Editing a nanobody against D-ribose pyranase

The starting design is a 112-residue nanobody (VHH) that sits against bacterial D-ribose pyranase using all three CDR loops and part of its framework. Every structure and every change in binding described here is computed rather than measured.

Target sequence: MLKHIDPILSPELLYALRAMGHRHDIAIVDANFPCDGGDDRLIRLDGVDGPRALEAIIGVFPLEEQEPHVAWRMIAENDPAKILPVFKDYASVLEKSEGKPIELTAVEPDNFKDRVRAAHTVVVTGERRFYGGVILRKGVIAPE

Starting design: EVQLVESGGGLVQAGGSLRLSCVASGIVFGIVAAAWYRQPPGNERDWVATINSRRSEYADSVKGRFTVSRDNAKNTLYLQMNSLEPEDTATYYCWDVTSDIWGQGTLVTVSS

Folding the sequences together gives this model.
């Protein structure tokens, strides 16, 4: 374990988070999410739900601030206005971390899958709720 | 503003090769993550290949025949297509994931 590092951040996940650069994306996906076989960028946190994984990740991961969209979720049930409990949980984790509300940009499930395919890192969780994915864009840590 | 322009499409015989280009303008940090899609006539758009900072990935139907690459000095994404088959006939689109911008498409026709 490391000081100030959430214990669910495995050596593999810490390596991936550190290797990510500015404007690289990380996807956190639910247990039912279709991940293609042979995808070696998958990191598994099977015993951890989505909000818990997000909490651990965002504790060390600088969210992008220079772009209009920095976090994405799926549209549920063909209704972009529908807000599921899992979306509220993700929004709550991000607001607590960032000190302000962070918009979860709703995109079609096929577009979300395409964005997961393009992401630098994919974290597969034990989140059981439908549409339980979130994508984040990495920002920068400004020098002091 | 970001703009993407595809080129290199055309008519080719089965078994032939083409190289598609997608030139990006208005990109400050180069192409970070991008993809090629294709839309066969009268059909839905299909994923072809994706490239990011770590690796390239391919649809099963094109593995071993197609290669995606990029040249960030020229802000250009490439798709090298070898051993072309009639089912590869489609309009090919590039997508820059970071900017969420699509190109206009370039038509590839593979004749038997």
């Amino acid at each position: 374990m490391l000081k100030h590092i959430d214990p669910i951040l495995s050596p593999e996940l810490l390596y991936a988070l550190r290797a990510m650069g500015h404007r690289h994306d990380i996807a956190i996906v639910d247990a039912n999410f279709p991940c293609d076989g042979g995808d070696d960028r998958l990191i598994r946190l099977d015993g951890v739900d989505g909000p818990r994984a997000l909490e651990a990740i965002i504790g060390v991961f600088p969210l992008e601030e220079q772009e209009p969209h920095v976090a994405w979720r799926m549209i549920a049930e063909n209704d972009p206005a529908k807000i599921l409990p899992v979306f509220k949980d993700y929004a709550s984790v991000l607001e607590k971390s960032e000190g302000k509300p962070i918009e979860l940009t709703a995109v079609e499930p096929d577009n979300f899958k395409d964005r997961v395919r393009a992401a630098h890192t994919v974290v597969v969780t034990g989140e059981r709720r439908f549409y339980g994915g979130v994508i984040l864009r990495k920002g920068v840590i400004a020098p002091e | 503003e970001v703009q993407l322009v595809e080129s290199g499409g055309g008519l080719v015989q089965a078994g032939g090769s083409l190289r598609l280009s997608c030139v990006a303008s208005g990109i400050v940090f180069g192409i970070v993550a991008a993809a090629w899609y294709r839309q066969p006539p009268g059909n839905e758009r299909d994923w072809v290949a994706t490239i990011n900072s770590r690796r390239s990935e391919y649809a099963d139907s094109v593995k071993g025949r197609f290669t995606v690459s990029r040249d960030n000095a020229k802000n250009t994404l490439y798709l090298q297509m070898n051993s072309l088959e009639p089912e590869d006939t489609a309009t090919y689109y590039c997508w820059d994931v970071t900017s969420d911008i699509w190109g206009q498409g370039t038509l590839v026709t593979v004749s038997s």

Numbering runs sequentially along each chain and follows no antibody scheme. The binder's A33, Y37, W47, T50, W95, V97 and D100 gather around a helical stretch of the target that carries D114, R115, R117 and A118. To one side, CDR2 meets the target's loop residues D39, D40, R41, A119 and H120. Elsewhere, binder F29 rests against target R23, and the backbone of binder T98 hydrogen-bonds to target R137. Each mutant is made from the baseline, the best design so far, and compared with it. All edits are to the binder, and they are carried forward only where stated.

The S53R mutant is predicted to bind less strongly than the baseline. S53, in CDR2, only grazes the target's H24 and H120, and with arginine there the binder cannot be placed reliably. A long, positive side chain may be unwelcome beside these histidines and the target's nearby R23.

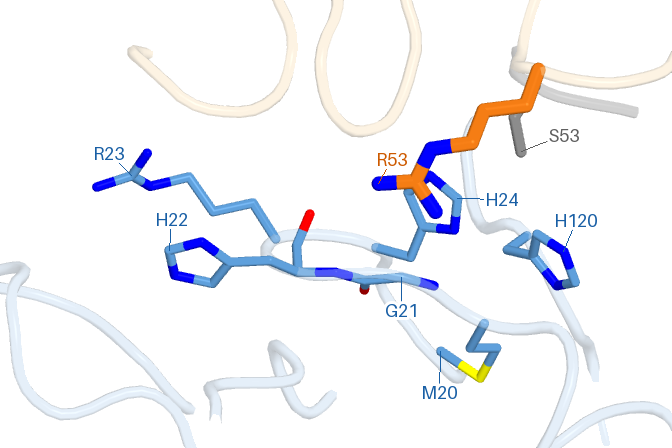
S53R is overlaid on the baseline pose near target R23, H24 and H120, with the old side chain gray, the new one orange and target residues blue. In every panel, a dashed line is a polar contact in that particular model; the text counts only contacts that most of the models share.

Against the target, R55K makes for an essentially unchanged binder in the prediction. R55, in CDR2, forms salt bridges with the target's D39 and D40 but also lies against its like-charged R41. Lysine keeps the D39 bridge and stays near R41, while binder S53 gains contact with target H24. The bridge to D40 appears dispensable.

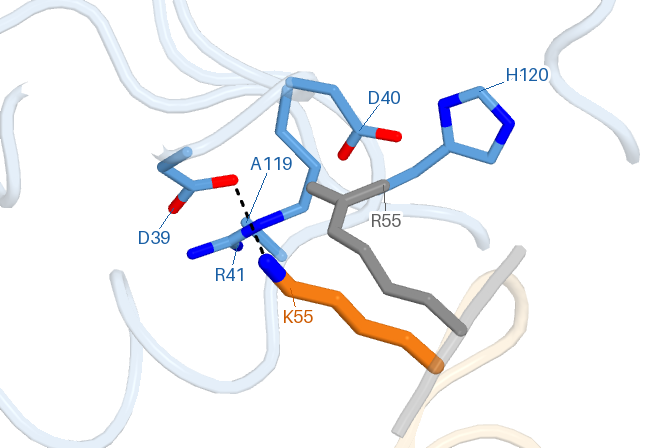
R55K is shown with target D39, D40 and R41.

The mutant combining F29S and S99R looks like a worse binder than the baseline when modelled. F29, in CDR1, lays its ring against target R23, whereas S99, in CDR3, has no lasting contact. No dependable pose emerges. Losing the ring could be responsible, as could adding positive charge to face an arginine-rich surface.

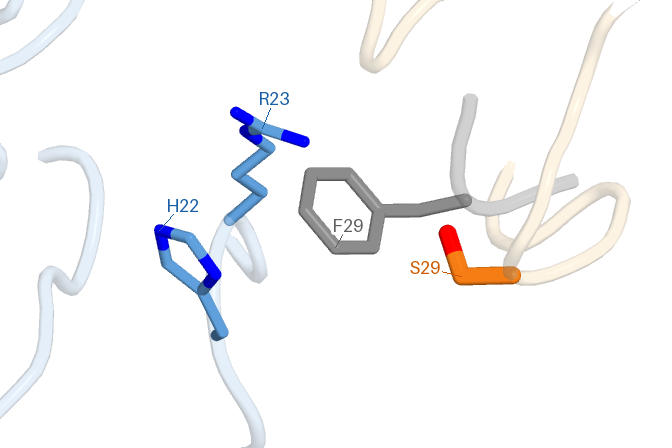
F29S is shown with target H22 and R23.

With S53L, computed binding is weaker than the baseline's. The serine's light touch on target H24 and H120 gives way to an uncertain placement. Leucine has no side-chain group that can hydrogen-bond, so it may be a poor match for this polar spot.

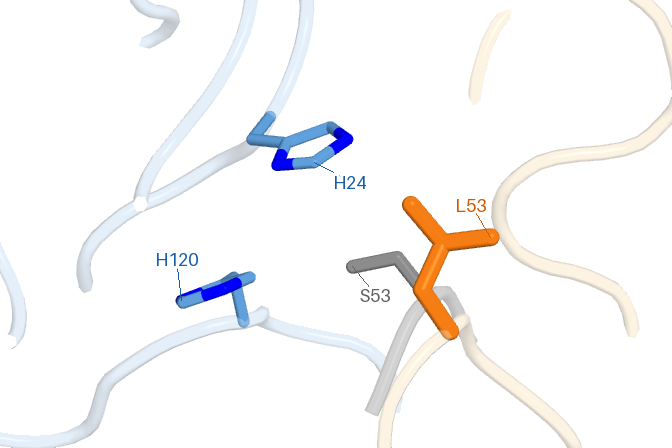
S53L is shown beside target H24 and H120.

V97I makes for a worse predicted binder. V97, in CDR3, sits against A118 on the target's helix, and the isoleucine version finds no convincing pose. The edit adds just one carbon, which suggests a close fit with little room to spare.

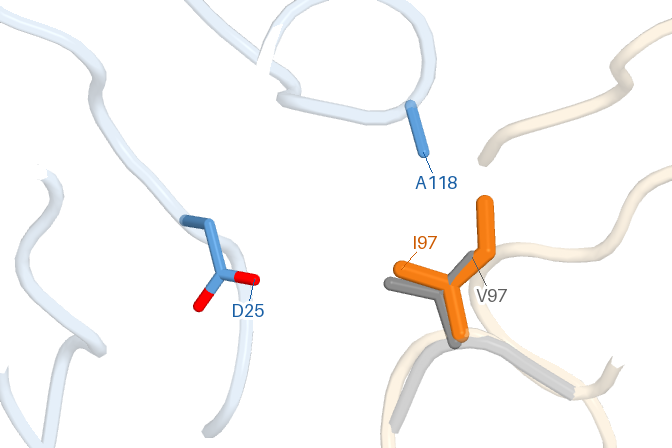
V97I is overlaid on the baseline pose near target D25 and A118.

The W95A mutant looks like a weaker binder in the prediction. The large ring of W95, in CDR3, covers the target's D114 and R115. With only a methyl group left, the binder's position becomes doubtful, probably because it loses a broad contact with the helix.

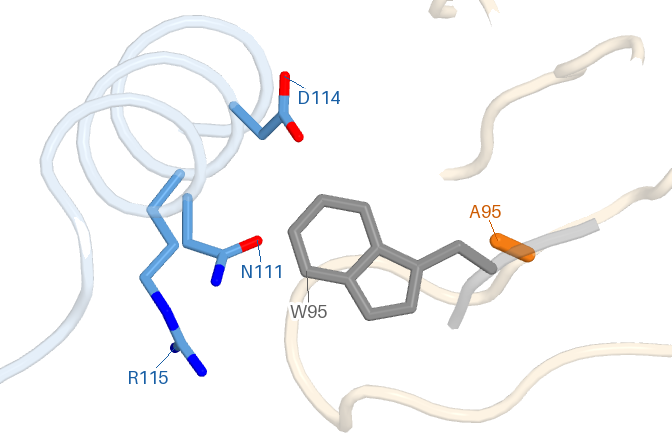
W95A is shown with target N111, D114 and R115.

The T98S mutant is expected to bind about as strongly as the baseline. This CDR3 residue hydrogen-bonds to target R137 through its backbone, and serine does the same. The threonine's extra methyl group seems to contribute little.

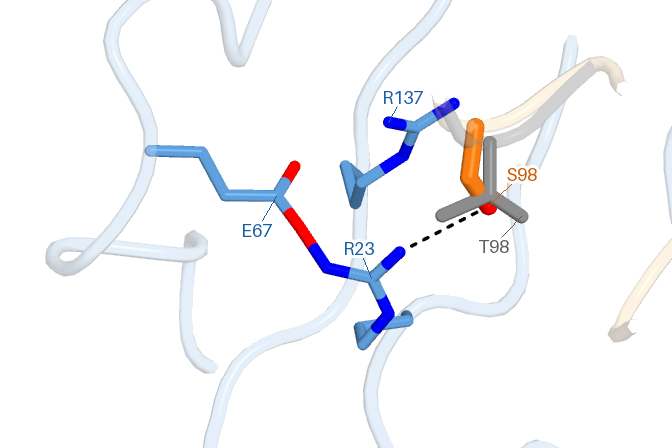
T98S is shown with target R23, E67 and R137.

In the modelling, R54W makes for a poorer binder. R54, in CDR2, lies along the target's R41 and H120 and hydrogen-bonds to the H120 backbone. The mutant has no trustworthy pose, perhaps because a broad, rigid ring cannot follow the path of a slender, flexible arginine.

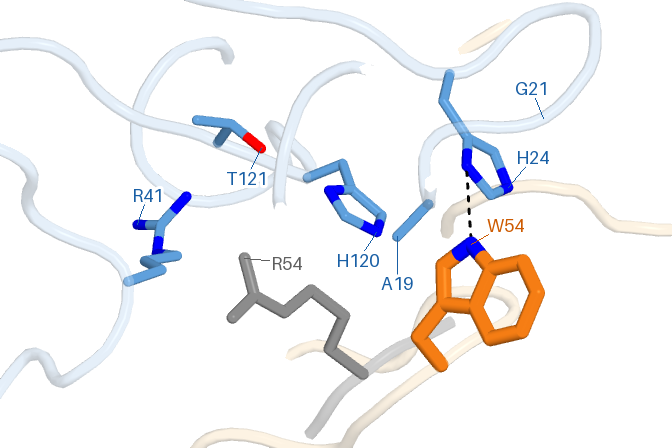
R54W is shown with target H24, R41, H120 and T121.

The T98Y mutant looks worse than the baseline in computed binding. Its placement is too uncertain to say whether the backbone bond to target R137 survives. Since serine is tolerated here, the bulk of the aromatic ring is the likely difficulty.

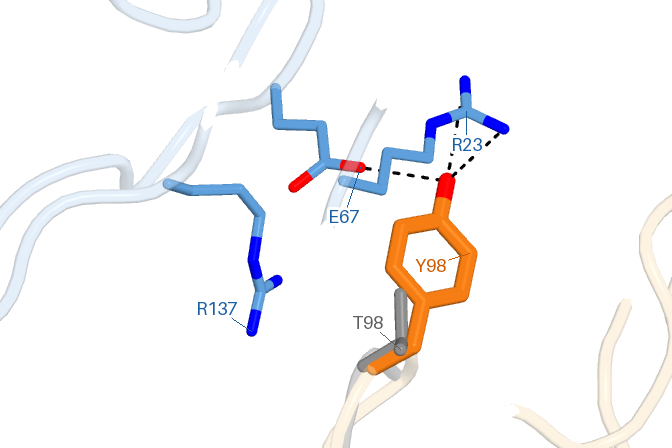
T98Y is shown with target R23, E67 and R137.

With V97R and T98S together, predicted binding falls below the baseline's. The original residues contact target A118 and R137 respectively, and the mutant cannot be positioned with confidence. T98S alone is neutral, so suspicion falls on V97R, which puts a long, charged side chain in place of a compact hydrophobic one, near the target's R115.

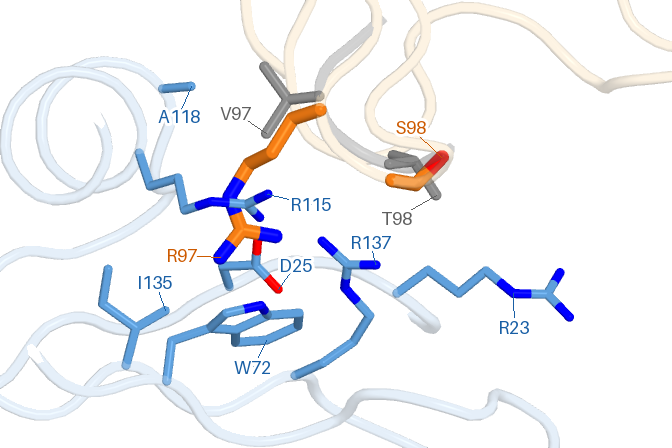
V97R and T98S are overlaid on the baseline pose near target R115, A118 and R137.

N52L is expected to make for a worse binder. N52, in CDR2, hydrogen-bonds to the backbone of target A119, and the mutant yields no reliable pose. Leucine is similar in size but lacks the amide, which points to polarity as the useful property here.

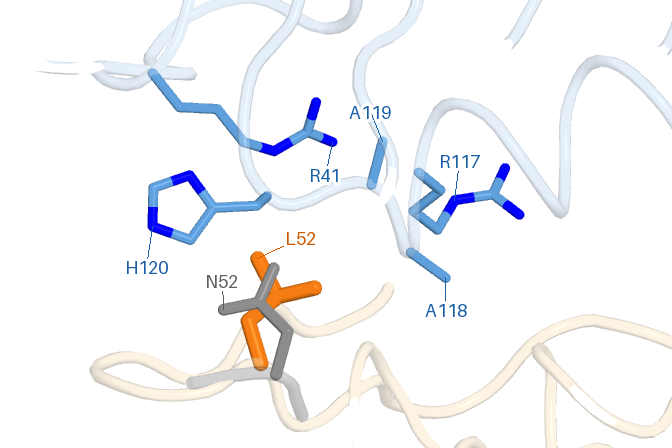
N52L is overlaid on the baseline pose near target A118, A119 and H120.

The mutant carrying F29Y and R54K looks neither better nor worse than the baseline in predicted binding. Tyrosine rests on target R23 as phenylalanine does. Lysine still lies against target H120, though it gives up the hydrogen bond to that residue's backbone and the contact with target R41. Both conservative edits seem tolerated, although a gain from one could be hiding a loss from the other.

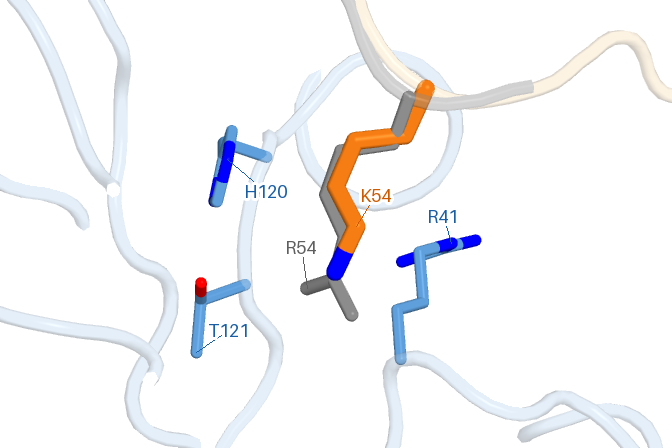
R54K is shown with target R41, H120 and T121.

The mutant pairing N52Y with T98F is computed to bind less strongly than the baseline. Aromatic residues replace two that hydrogen-bond to target A119 and R137, and the resulting pose is unresolved. Either edit could be at fault, given the results for N52L and T98Y.

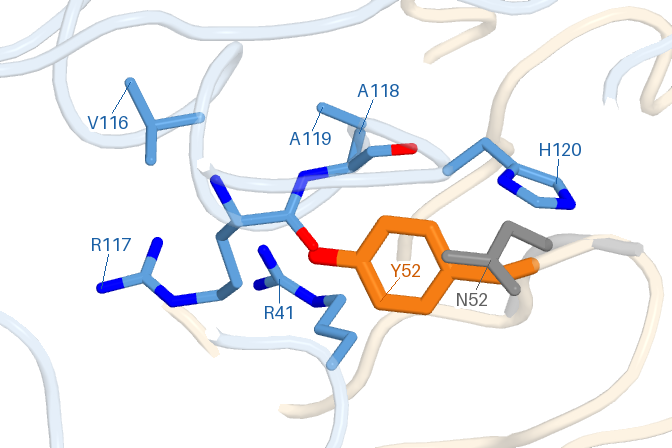
N52Y is overlaid on the baseline pose near target R41, A118, A119 and H120.

V32S makes for a worse binder in the prediction. V32, in CDR1, only brushes the target's R23 and H24, yet the serine version has no well-defined placement. The contacts do not explain this, though the valine may help hold its own loop in shape.

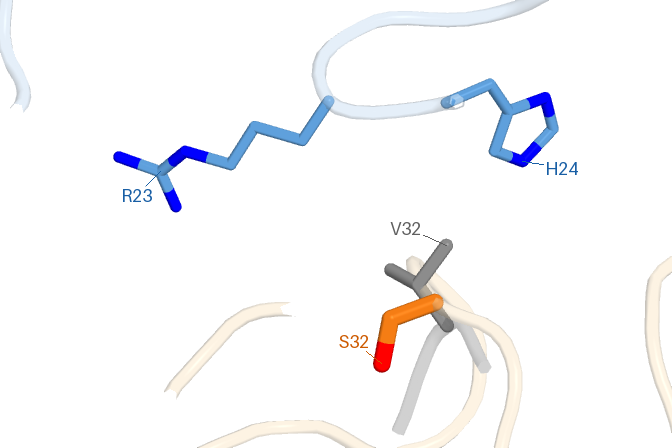
V32S is shown beside target R23 and H24.

The S99D mutant looks like a better binder than the baseline when modelled. Where the CDR3 serine has no lasting contact, aspartate forms a salt bridge with target R23. Contact with target R115 also passes from binder W95 to binder V97. The gain plausibly comes from giving R23 an oppositely charged partner, which fits the poorer result for the mutant containing S99R. S99D is carried into the baseline.

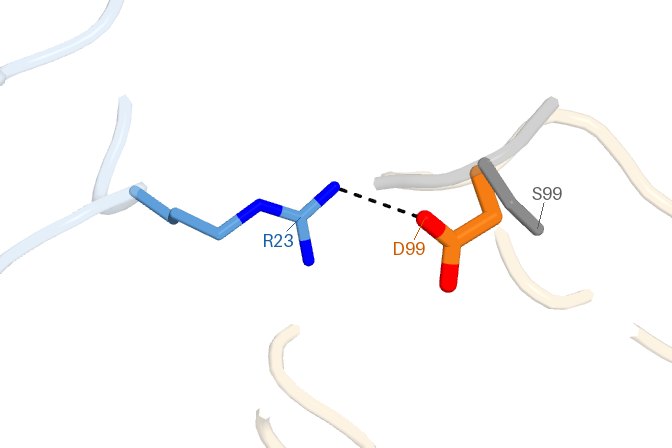
S99D is shown with target R23.

The R55H mutant is predicted to bind far more strongly than this new baseline. R55 lies against target D39 and forms salt bridges with D39 and D40; histidine gives these up and settles against target R41. Its neighbours adjust too: binder R54 gains a hydrogen bond to target H120, and binder E57 moves its salt bridge from target R41 to target R117. A compact, largely neutral ring may suit the space beside R41 better than arginine or lysine does, and the rearranged CDR2 contacts may supply part of the gain. R55H joins S99D in the baseline.

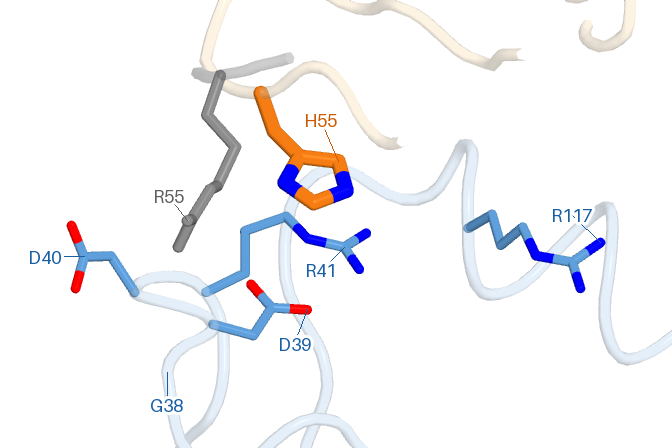
R55H is shown with target D39, D40, R41 and R117.

Together, V28T and S53E make for a better predicted binder. Position 28, in CDR1, has no stable target contact as either valine or threonine. At position 53, glutamate hydrogen-bonds to target H24, which serine only skims. That makes S53E the likelier contributor, since it offers a hydrogen-bond acceptor that the arginine and leucine side chains lack, but neither edit is tested alone. Both are carried forward.

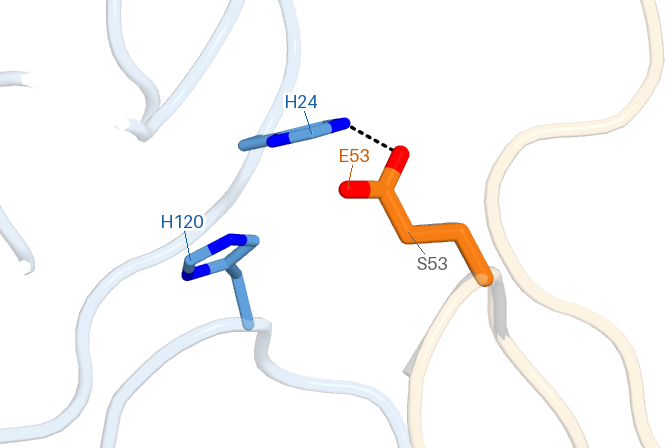
S53E is shown beside target H24 and H120.

The best design overall carries V28T, S53E, R55H and S99D. It is predicted to bind far better than the starting design, and its interface is modelled with confidence.

Final design: EVQLVESGGGLVQAGGSLRLSCVASGITFGIVAAAWYRQPPGNERDWVATINERHSEYADSVKGRFTVSRDNAKNTLYLQMNSLEPEDTATYYCWDVTDDIWGQGTLVTVSS

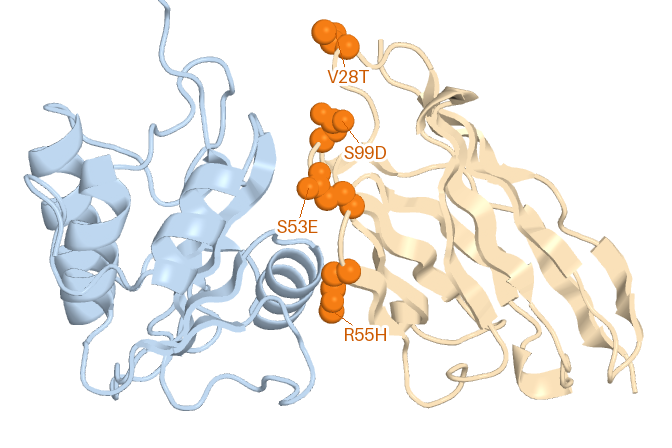
The whole final complex is shown with the target pale blue, the binder pale orange and the side chains that differ from the start as orange spheres.

On this target, the predictions favor a close hydrophobic fit to the helix, surrounded by polar contacts. The binder's large aromatic W95 covers target D114, and its compact V97 fits against target R115 and A118. Binder A33, Y37, W47 and T50 complete that surface, although no edits test them. Around it, acidic binder residues meet the target's arginines: D99 pairs with R23, D100 with R115 and E57 with R117. Binder position 29 accepts phenylalanine or tyrosine against target R23, and position 98 accepts a small residue whose backbone reaches target R137.

In CDR2, the favored arrangement has asparagine at 52 bonding to the backbone of target A118 and A119, glutamate at 53 reaching target H24, and a flexible arginine, or possibly lysine, at 54 along target H120. Histidine at 55 rests on and hydrogen-bonds to target R41, and is favored over keeping the salt bridges to target D39 and D40. The predictions argue against enlarging the binder's V97, trimming W95 to alanine or V32 to serine, placing bulky rings at 54 or 98, and putting leucine at 52 or 53. They also discourage adding arginine opposite this already basic surface, since every mutant that does so, at 53, 97 or 99, is expected to bind less well.